# Fitting a nanobody to tachylectin

How can a binder grip a surface where glycines, alanines and serines offer little side chain to hold, while nearby arginines and aspartates mix opposite charges? This site on tachylectin from Geodermatophilaceae poses that problem for a nanobody. None of these binders has been made or assayed, and all structures and binding effects are predictions.

Target, possibly a single domain: MAPNVTFYRSDDGALSVGHIDGSVLTFENQGGAAPNRTHIVTIGPDVLFYRSDDGTFFVGRIDSSGHLIGSQSGSTVQDWTHIVTIGSNVLFYRSDDGEFSVGHIDSSGHLVETHSNRVAPNWTHIRAVGYNVLLYRSDDGKFSVGHIDSSGHLVETHSSGSASNWTHIVAVG

Starting nanobody: EVQLVESGGGLVQAGGSLRLSCVASGIISDYVAVAWYRQPPGNERDWVATIERSRTFYADSVKGRFTVSRDNAKNTLYLQMNSLEPEDTATYYCWDELRSIWGQGTLVTVSS

Modelled complex:
């Protein structure tokens, strides 16, 4: 099966799933209902949609035919600023106060929280790097490294400083 | 299996009002986004309005004239359409995002 890509339009909530077959993109409109979603991430075969100002979320899964099929609609904490997938886990982070939640999508397609706590506020960039997560604050160049352990808990392992004002951070390899 | 059935369409004069209903055969959680769409004759379906929990969202062409609401005790969603214009003529559908299901539609005709 060719790779799948999900398109979302925030103004009206429209959704399409497409795939590139050889060198051609094809896609179909799948309907859509929920405008103004602010974050969309993938976790394995699942896609999580989130709206920060009210905390609502929707989970769907791309099936073997390439169609997005919903599995959960629900509500969680408002104002997550970063949502990052690390392996099969998803990390939600709010920069203003450093609050976070770690979760995963279970076999029924439902978001399950495994850990919540607080880390330092004002991380501007959060990236998965292999098994690890890197948190970076551009204002002072500080960084923190951590990982999600086997119990689904975020564990910080290292912090230090770097040059400030990095604008782009991407994982390699 | 949940089914959606729209009703309340009909012929109305420009400037008039109609209230459409979308009755679900089973319970739809408040967390589920449900949308009204419309398909004008010879055209594609266009998004009209969405309700999700207590939040409502509207296409620019209907803001201020249409109101979407729900009555959970009756498993029913409503679209109140005021100040109707001939351009509102369409078959109106409701759509459940979680289940990816459409109703069968109800025709609204707005005459000049």
């Amino acid at each position: 099966m060719a790779p799948n890509v999900t398109f979302y339009r925030s103004d009206d909530g429209a959704l399409s799933v497409g795939h590139i077959d050889g060198s051609v993109l094809t896609f179909e409109n799948q309907g859509g209902a929920a405008p103004n979603r602010t974050h969309i991430v993938t976790i394995g075969p699942d896609v999580l949609f989130y709206r920060s100002d009210d905390g609502t979320f929707f989970v769907g899964r791309i099936d073997s035919s390439g169609h997005l099929i919903g599995s959960q609609s629900g509500s969680t904490v408002q104002d997550w600023t970063h949502i990052v997938t690390i392996g099969s886990n998803v990390l939600f982070y709010r920069s203003d106060d450093g609050e976070f939640s770690v979760g995963h999508i279970d076999s029924s397609g439902h978001l399950v929280e495994t850990h919540s706590n607080r880390v330092a506020p004002n991380w501007t960039h959060i990236r998965a790097v292999g098994y690890n997560v890197l948190l970076y604050r551009s204002d002072d160049g500080k960084f923190s490294v951590g990982h999600i352990d086997s119990s689904g808990h975020l564990v910080e392992t290292h912090s230090s400083g770097s040059a400030s004002n990095w604008t782009h951070i991407v994982a390699v390899g | 299996e949940v089914q959606l059935v729209e009703s309340g369409g009909g012929l109305v004069q420009a400037g008039g009002s109609l209230r459409l209903s979308c009755v679900a055969s089973g319970i739809i959680s408040d967390y589920v986004a449900v949308a009204w769409y419309r398909q004008p004759p010879g055209n594609e379906r266009d998004w009209v309005a969405t309700i999700e929990r207590s939040r409502t969202f509207y296409a620019d062409s209907v803001k201020g004239r249409f109101t979407v609401s729900r009555d959970n005790a009756k498993n029913t969603l409503y679209l109140q359409m005021n100040s109707l214009e001939p351009e509102d003529t369409a078959t109106y559908y409701c759509w459940d995002e979680l289940r990816s299901i459409w109703g069968q539609g109800t025709l609204v005709t707005v005459s000049s």

Numbering is sequential along each chain, without an antibody scheme. Each candidate mutates the reference, meaning the best binder so far. Residues belong to the binder unless marked as the target's.

## Phenylalanine 57 to leucine

Does this CDR2 mutation disrupt association with the target?

Result: Yes, predicted association is severely disrupted. Phe57 rests against target Pro35 and Arg51, and leucine may lack the flat face that suits both. The candidate has no reliable pose.

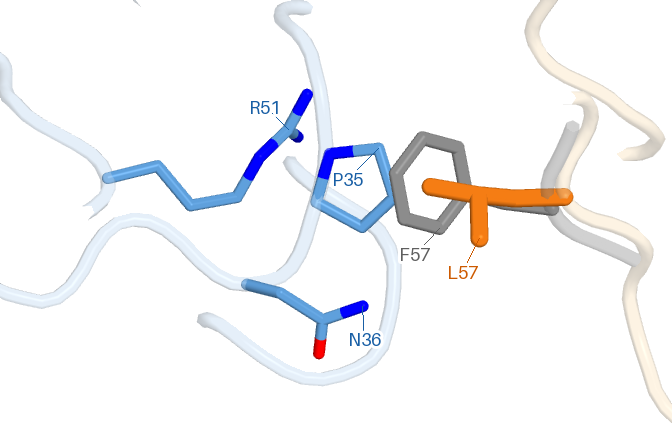
Phenylalanine 57 to leucine, with the old side chain gray, the new one orange, and target Pro35, Asn36 and Arg51 blue. The close-ups each come from a single predicted structure, whose polar contacts are dashed; the text goes by what most predictions agree on, which may be fewer bonds.

## Glutamate 52 to aspartate, glutamate 97 to phenylalanine

Were the binder to carry both, how would it fare?

Result: Likely far worse than the reference. Glu52 and Glu97 form salt bridges with target Arg51 and Arg37, respectively. Shortening one acid and removing the other could break both, though the new placement is uncertain.

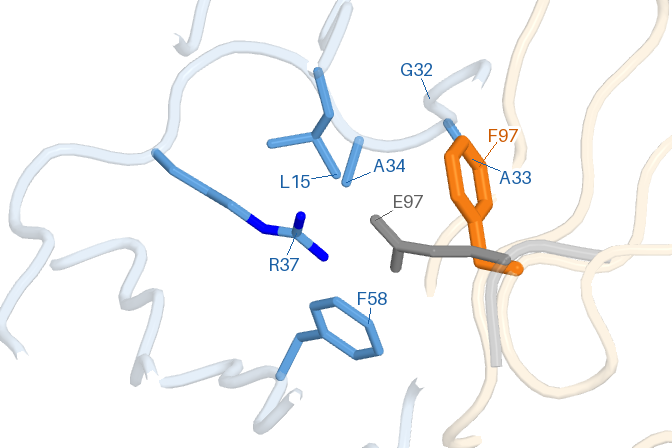
Glutamate 97 to phenylalanine, overlaid on the reference pose near target Ala33, Arg37 and Phe58.

## Valine 32 to threonine, phenylalanine 57 to tyrosine

Consider this pair. Does it raise, lower or preserve binding?

Result: It lowers predicted binding. Val32 only grazes target Ser73, while Phe57 meets target Pro35 and Arg51. Either new hydroxyl might be costly to bury, but no dependable pose settles the cause.

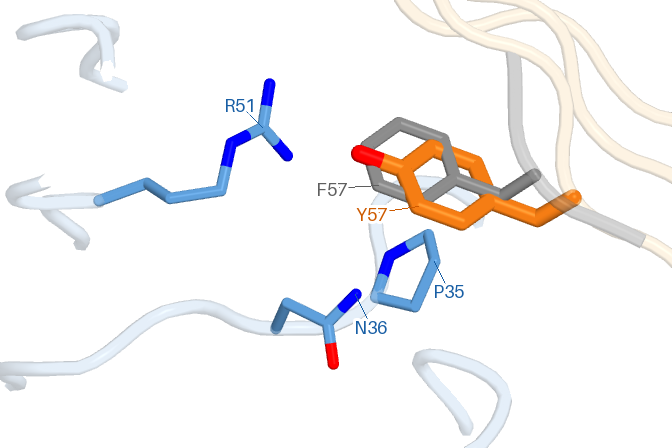
Phenylalanine 57 to tyrosine, beside target Pro35, Asn36 and Arg51.

## Phenylalanine 57 to isoleucine

Does isoleucine here disrupt association?

Result: Yes, modelled association suffers greatly. The binder cannot be placed with confidence. As with leucine, hydrophobicity alone seems unable to replace a ring against target Pro35 and Arg51.

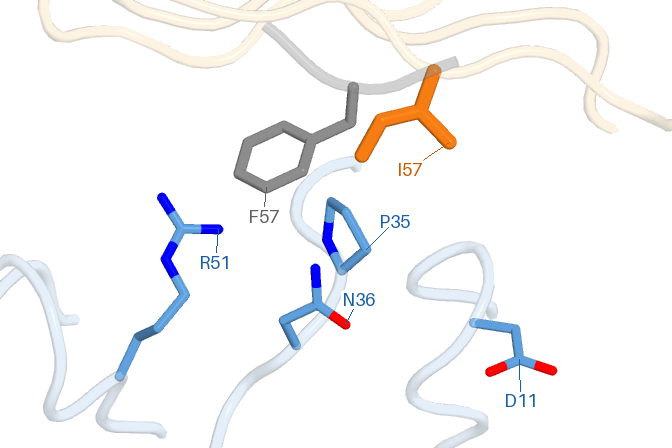
Phenylalanine 57 to isoleucine, near target Pro35 and Arg51.

## Alanine 35 to phenylalanine

How would a binder with this mutation fare?

Result: Likely far worse than the reference. Ala35 in CDR1 touches target Ala33, probably leaving no room for a ring. No convincing pose emerges.

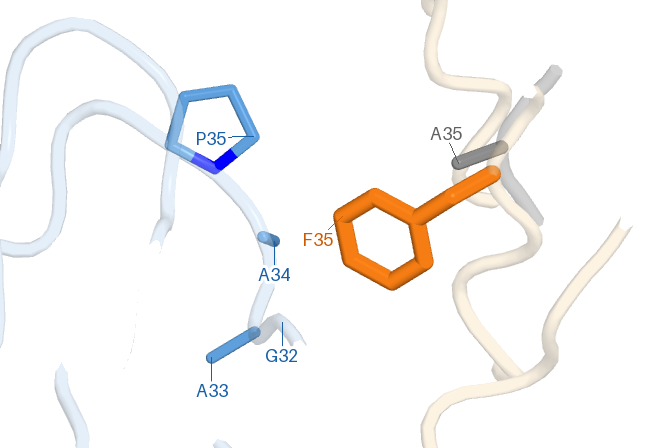
Alanine 35 to phenylalanine, by target Gly32 through Pro35.

## Alanine 33 to aspartate, alanine 35 to proline

Consider these together. Is binding raised, lowered or preserved?

Result: Computed binding is sharply lowered. Both alanines lie against target Ala33. A buried charge or a proline-distorted strand could be responsible, but the geometry is unresolved.

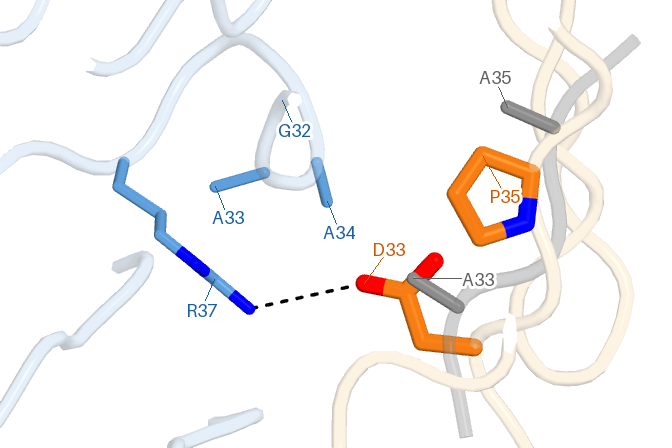
Alanine 33 to aspartate and alanine 35 to proline, near target Ala33 and Ala34.

## Tyrosine 31 to histidine

Does this CDR1 mutation disrupt association?

Result: No, predicted association is essentially unaffected. Tyr31 lies along target Ser73, Gly74 and Ser75. The smaller ring keeps the first two contacts, which apparently suffice. The reference stays.

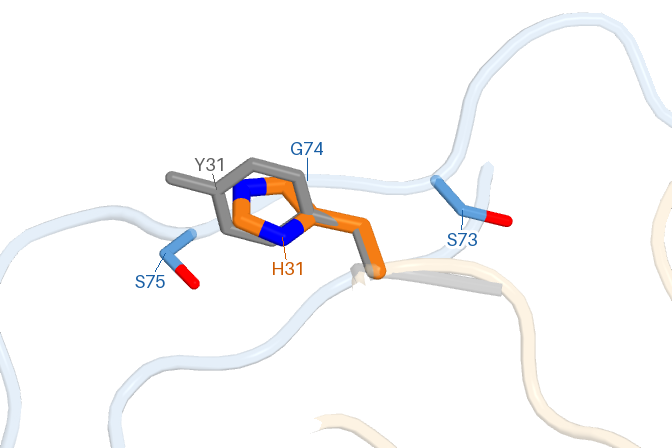
Tyrosine 31 to histidine, alongside target Ser73 through Ser75.

## Tyrosine 31 to tryptophan

Were the binder to carry tryptophan here, how would it fare?

Result: Likely on par with the reference. Trp31 makes no lasting contact and Phe57 loses target Arg51, but Val32 and Arg53 engage target Ser73, perhaps compensating. Tyrosine stays.

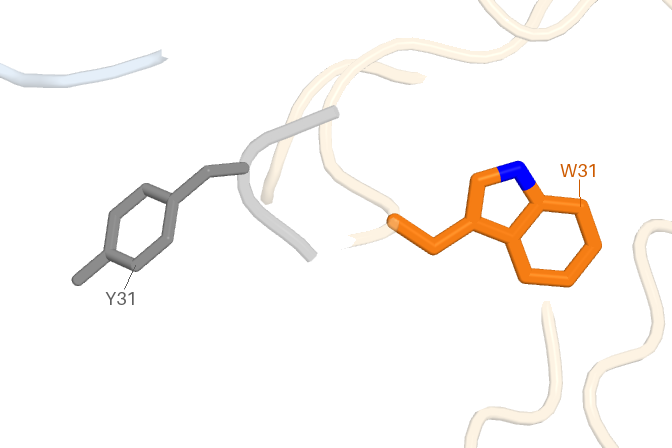
Tyrosine 31 to tryptophan, with the old binder overlaid on the new pose.

## Tyrosine 31 to tryptophan, glutamate 52 to asparagine

Consider this combination. Does it raise, lower or preserve binding?

Result: It greatly lowers expected binding. The pose is uncertain, but Trp31 alone is tolerated, so suspicion falls on neutral Asn52, which cannot keep the salt bridge to target Arg51.

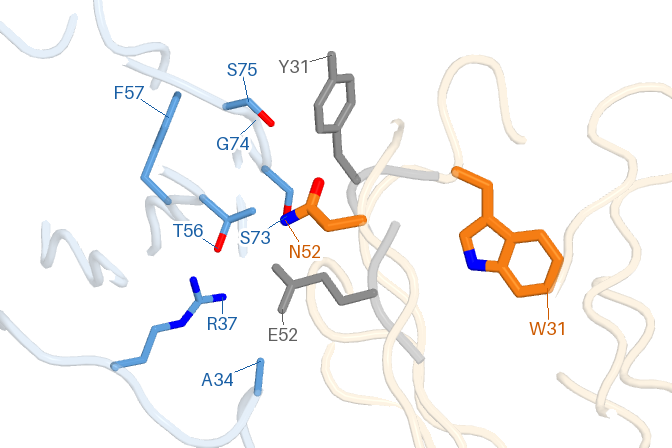
Tyrosine 31 to tryptophan and glutamate 52 to asparagine, with target Arg37, Thr56 and Ser73.

## Phenylalanine 57 to tyrosine, arginine 99 to glycine

Does this pair disrupt association?

Result: Yes, severely, in the prediction. Tyrosine's hydroxyl may fit poorly near target Pro35 and Arg51. Arg99 has no stable contact, but glycine could loosen CDR3. With no trustworthy pose, both explanations remain open.

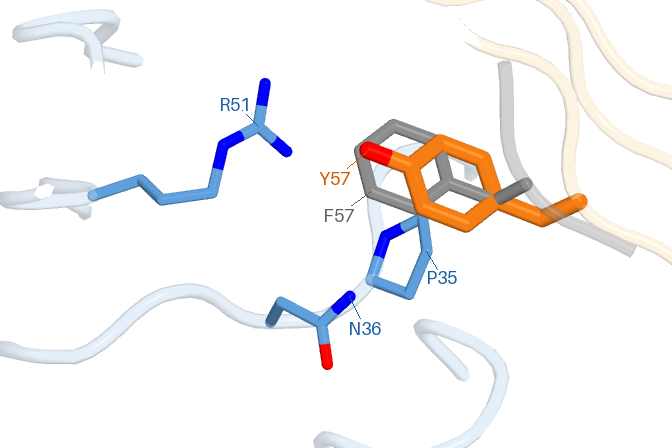
Phenylalanine 57 to tyrosine, near target Pro35, Asn36 and Arg51.

## Serine 29 to aspartate, alanine 33 to serine

How would a binder carrying both fare?

Result: Likely better than the reference, which it replaces. Position 29 has no steady contact before or after, and Ser33 merely brushes target Ala34, where alanine packed closely. Ala35 and Thr50 release target Ala33, while Glu52 gains a salt bridge to target Arg37 and Phe57 reaches target Asn36. This resettling may explain the gain.

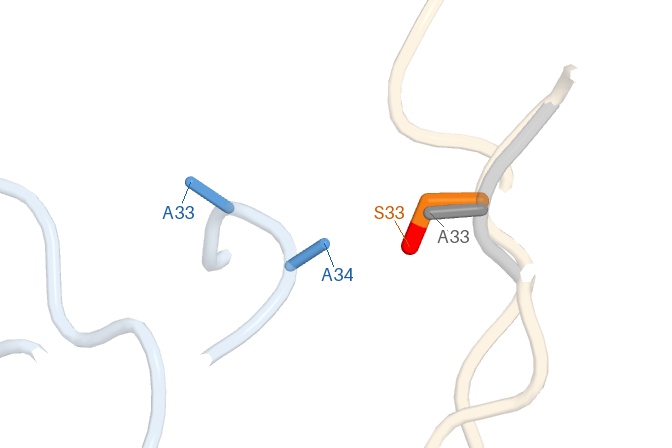
Alanine 33 to serine, beside target Ala33 and Ala34.

## Phenylalanine 57 to tryptophan

Consider this larger ring. Does it raise, lower or preserve binding?

Result: It raises predicted binding and is carried forward. Trp57 still covers target Pro35 and Arg51 and adds a hydrogen bond to target Asn36. Indole plausibly suits this spot by combining a flat face with a donor. Tyr31 also gains a hydrogen bond to target Ser75.

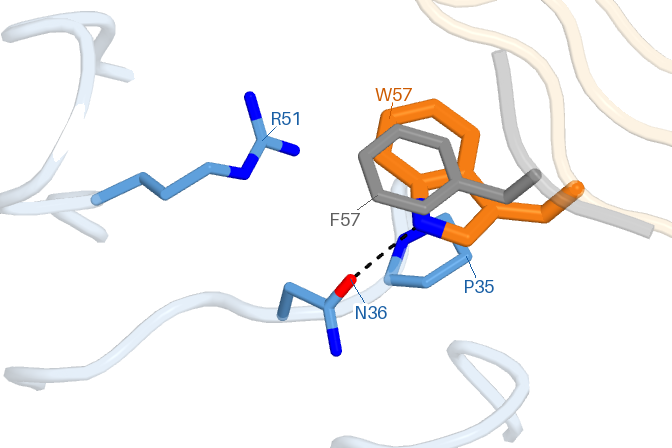
Phenylalanine 57 to tryptophan, against target Pro35, Asn36 and Arg51.

## Serine 33 to alanine

Does this reversal disrupt association?

Result: Yes, modelled association weakens, so serine stays. Both residues touch target Ala34, but with alanine, Tyr31 loses its hydrogen bond to target Ser75. Serine's benefit may be indirect, and the contacts do not fully explain it.

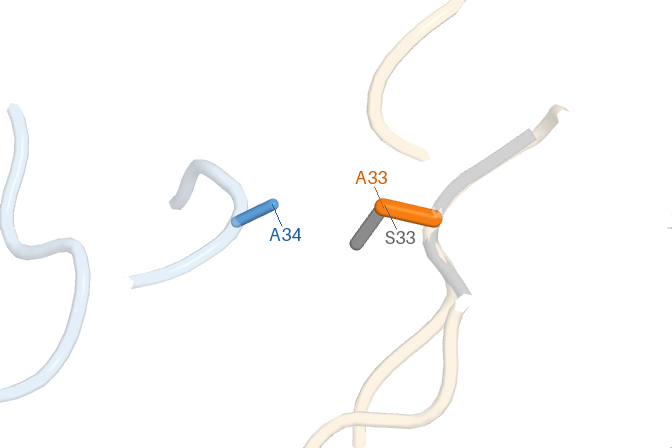
Serine 33 to alanine, next to target Ala34.

## Tryptophan 95 to aspartate, leucine 98 to valine

Were CDR3 to carry both, how would the binder fare?

Result: Likely far worse than the reference. Asp95 loses tryptophan's hold on target Gly31 and Gly32. Val98 keeps a backbone hydrogen bond to target Gly70 but sheds leucine's packing along that strand. Such exposed backbone probably needs large side chains to cover it.

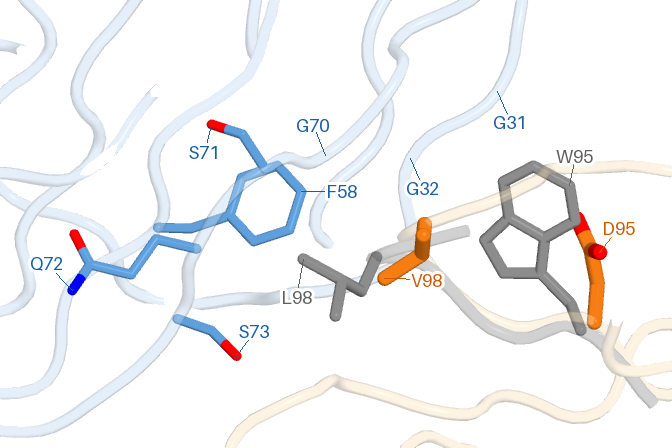
Tryptophan 95 to aspartate and leucine 98 to valine, with target Gly31, Gly32 and Gly70.

## Arginine 53 to isoleucine, glutamate 97 to proline

Consider these mutations. Is binding raised, lowered or preserved?

Result: Predicted binding falls steeply. Arg53 only skims the target, whereas Glu97 pairs with target Arg37, making the lost charge or proline's rigidity the likelier cause. No credible pose confirms this.

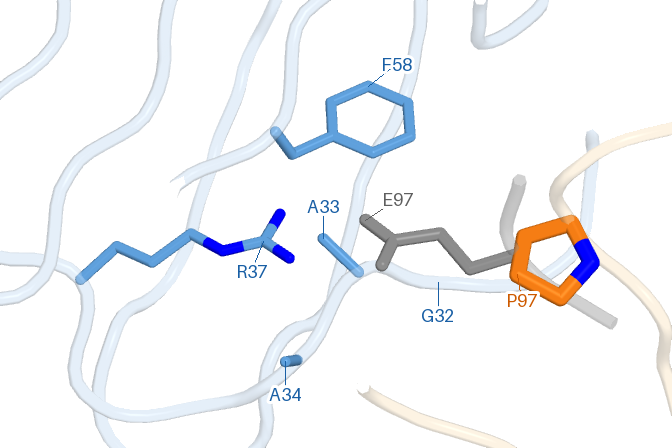
Glutamate 97 to proline, overlaid on the reference pose near target Arg37 and Phe58.

## Valine 32 to serine

Does serine here disrupt association?

Result: No, computed association is about the same. Either residue just grazes target Ser73. Hydrogen bonds from Tyr31 and Glu52 to target Ser75 and Thr56 disappear without evident cost. Valine stays.

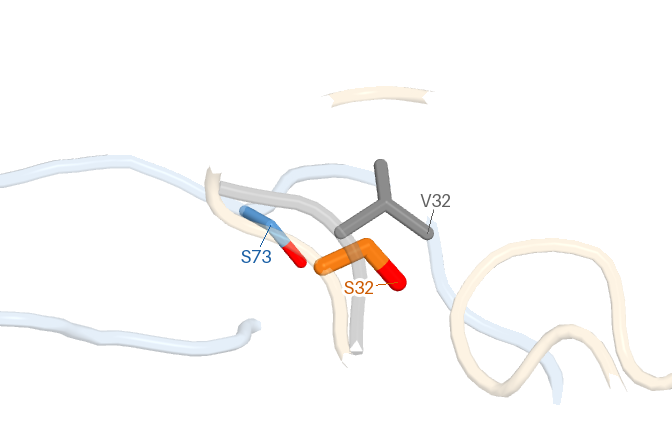
Valine 32 to serine, near target Ser73.

## Leucine 98 to phenylalanine

How would the binder fare with this mutation?

Result: Likely better than the reference, and it is kept. Phe98 retains the backbone hydrogen bond to target Gly70 and, while leaving target Phe58, extends its packing to target Ser73. A flat ring may cover this strand better. Trp95 also reaches target Gln30.

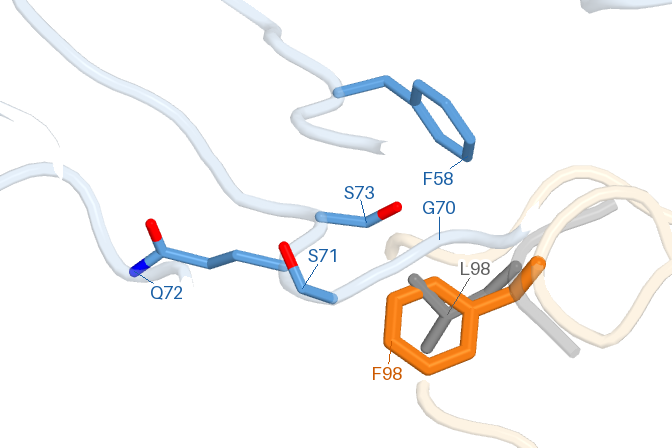
Leucine 98 to phenylalanine, along target Gly70 through Ser73.

## Tyrosine 31 to histidine, arginine 55 to leucine

Consider this pairing. Does it raise, lower or preserve binding?

Result: It lowers expected binding, so the reference stands. His31 keeps tyrosine's contacts, but Leu55 forfeits salt bridges to target Asp53 and Asp54. That probably outweighs any relief of repulsion from target Arg51.

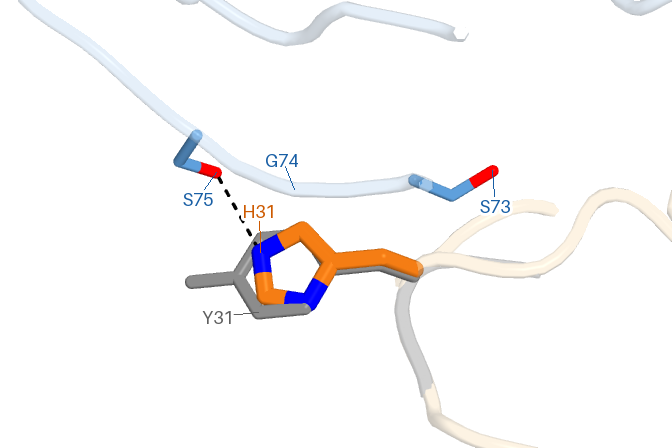
Tyrosine 31 to histidine, beside target Ser73 through Ser75.

## What does this target want?

The best design, predicted to bind far better than the start, carries serine 29 to aspartate, alanine 33 to serine, phenylalanine 57 to tryptophan and leucine 98 to phenylalanine.

Its sequence: EVQLVESGGGLVQAGGSLRLSCVASGIIDDYVSVAWYRQPPGNERDWVATIERSRTWYADSVKGRFTVSRDNAKNTLYLQMNSLEPEDTATYYCWDEFRSIWGQGTLVTVSS

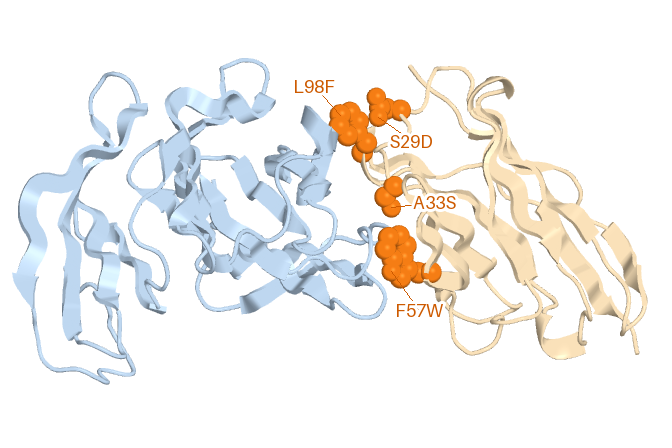
The final complex, with the target pale blue, the binder pale orange and the mutated side chains as orange spheres.

The predictions favor broad rings that pack while their residues make hydrogen bonds: Trp57 at target Pro35 and Asn36, Trp95 at target Gln30 through Gly32, and Phe98 along target Gly70 through Ser73. They also favor matched charges, with Glu52 and Glu97 facing the target's arginines and Arg55 facing its aspartates, although these residues and Trp95 are only mutated alongside others.

Serine is preferred to alanine at position 33, positions 31 and 32 tolerate some change, and Asp29's own contribution is unknown. The predictions argue against aliphatic residues at 57, bulk at 35 and giving up the salt bridges.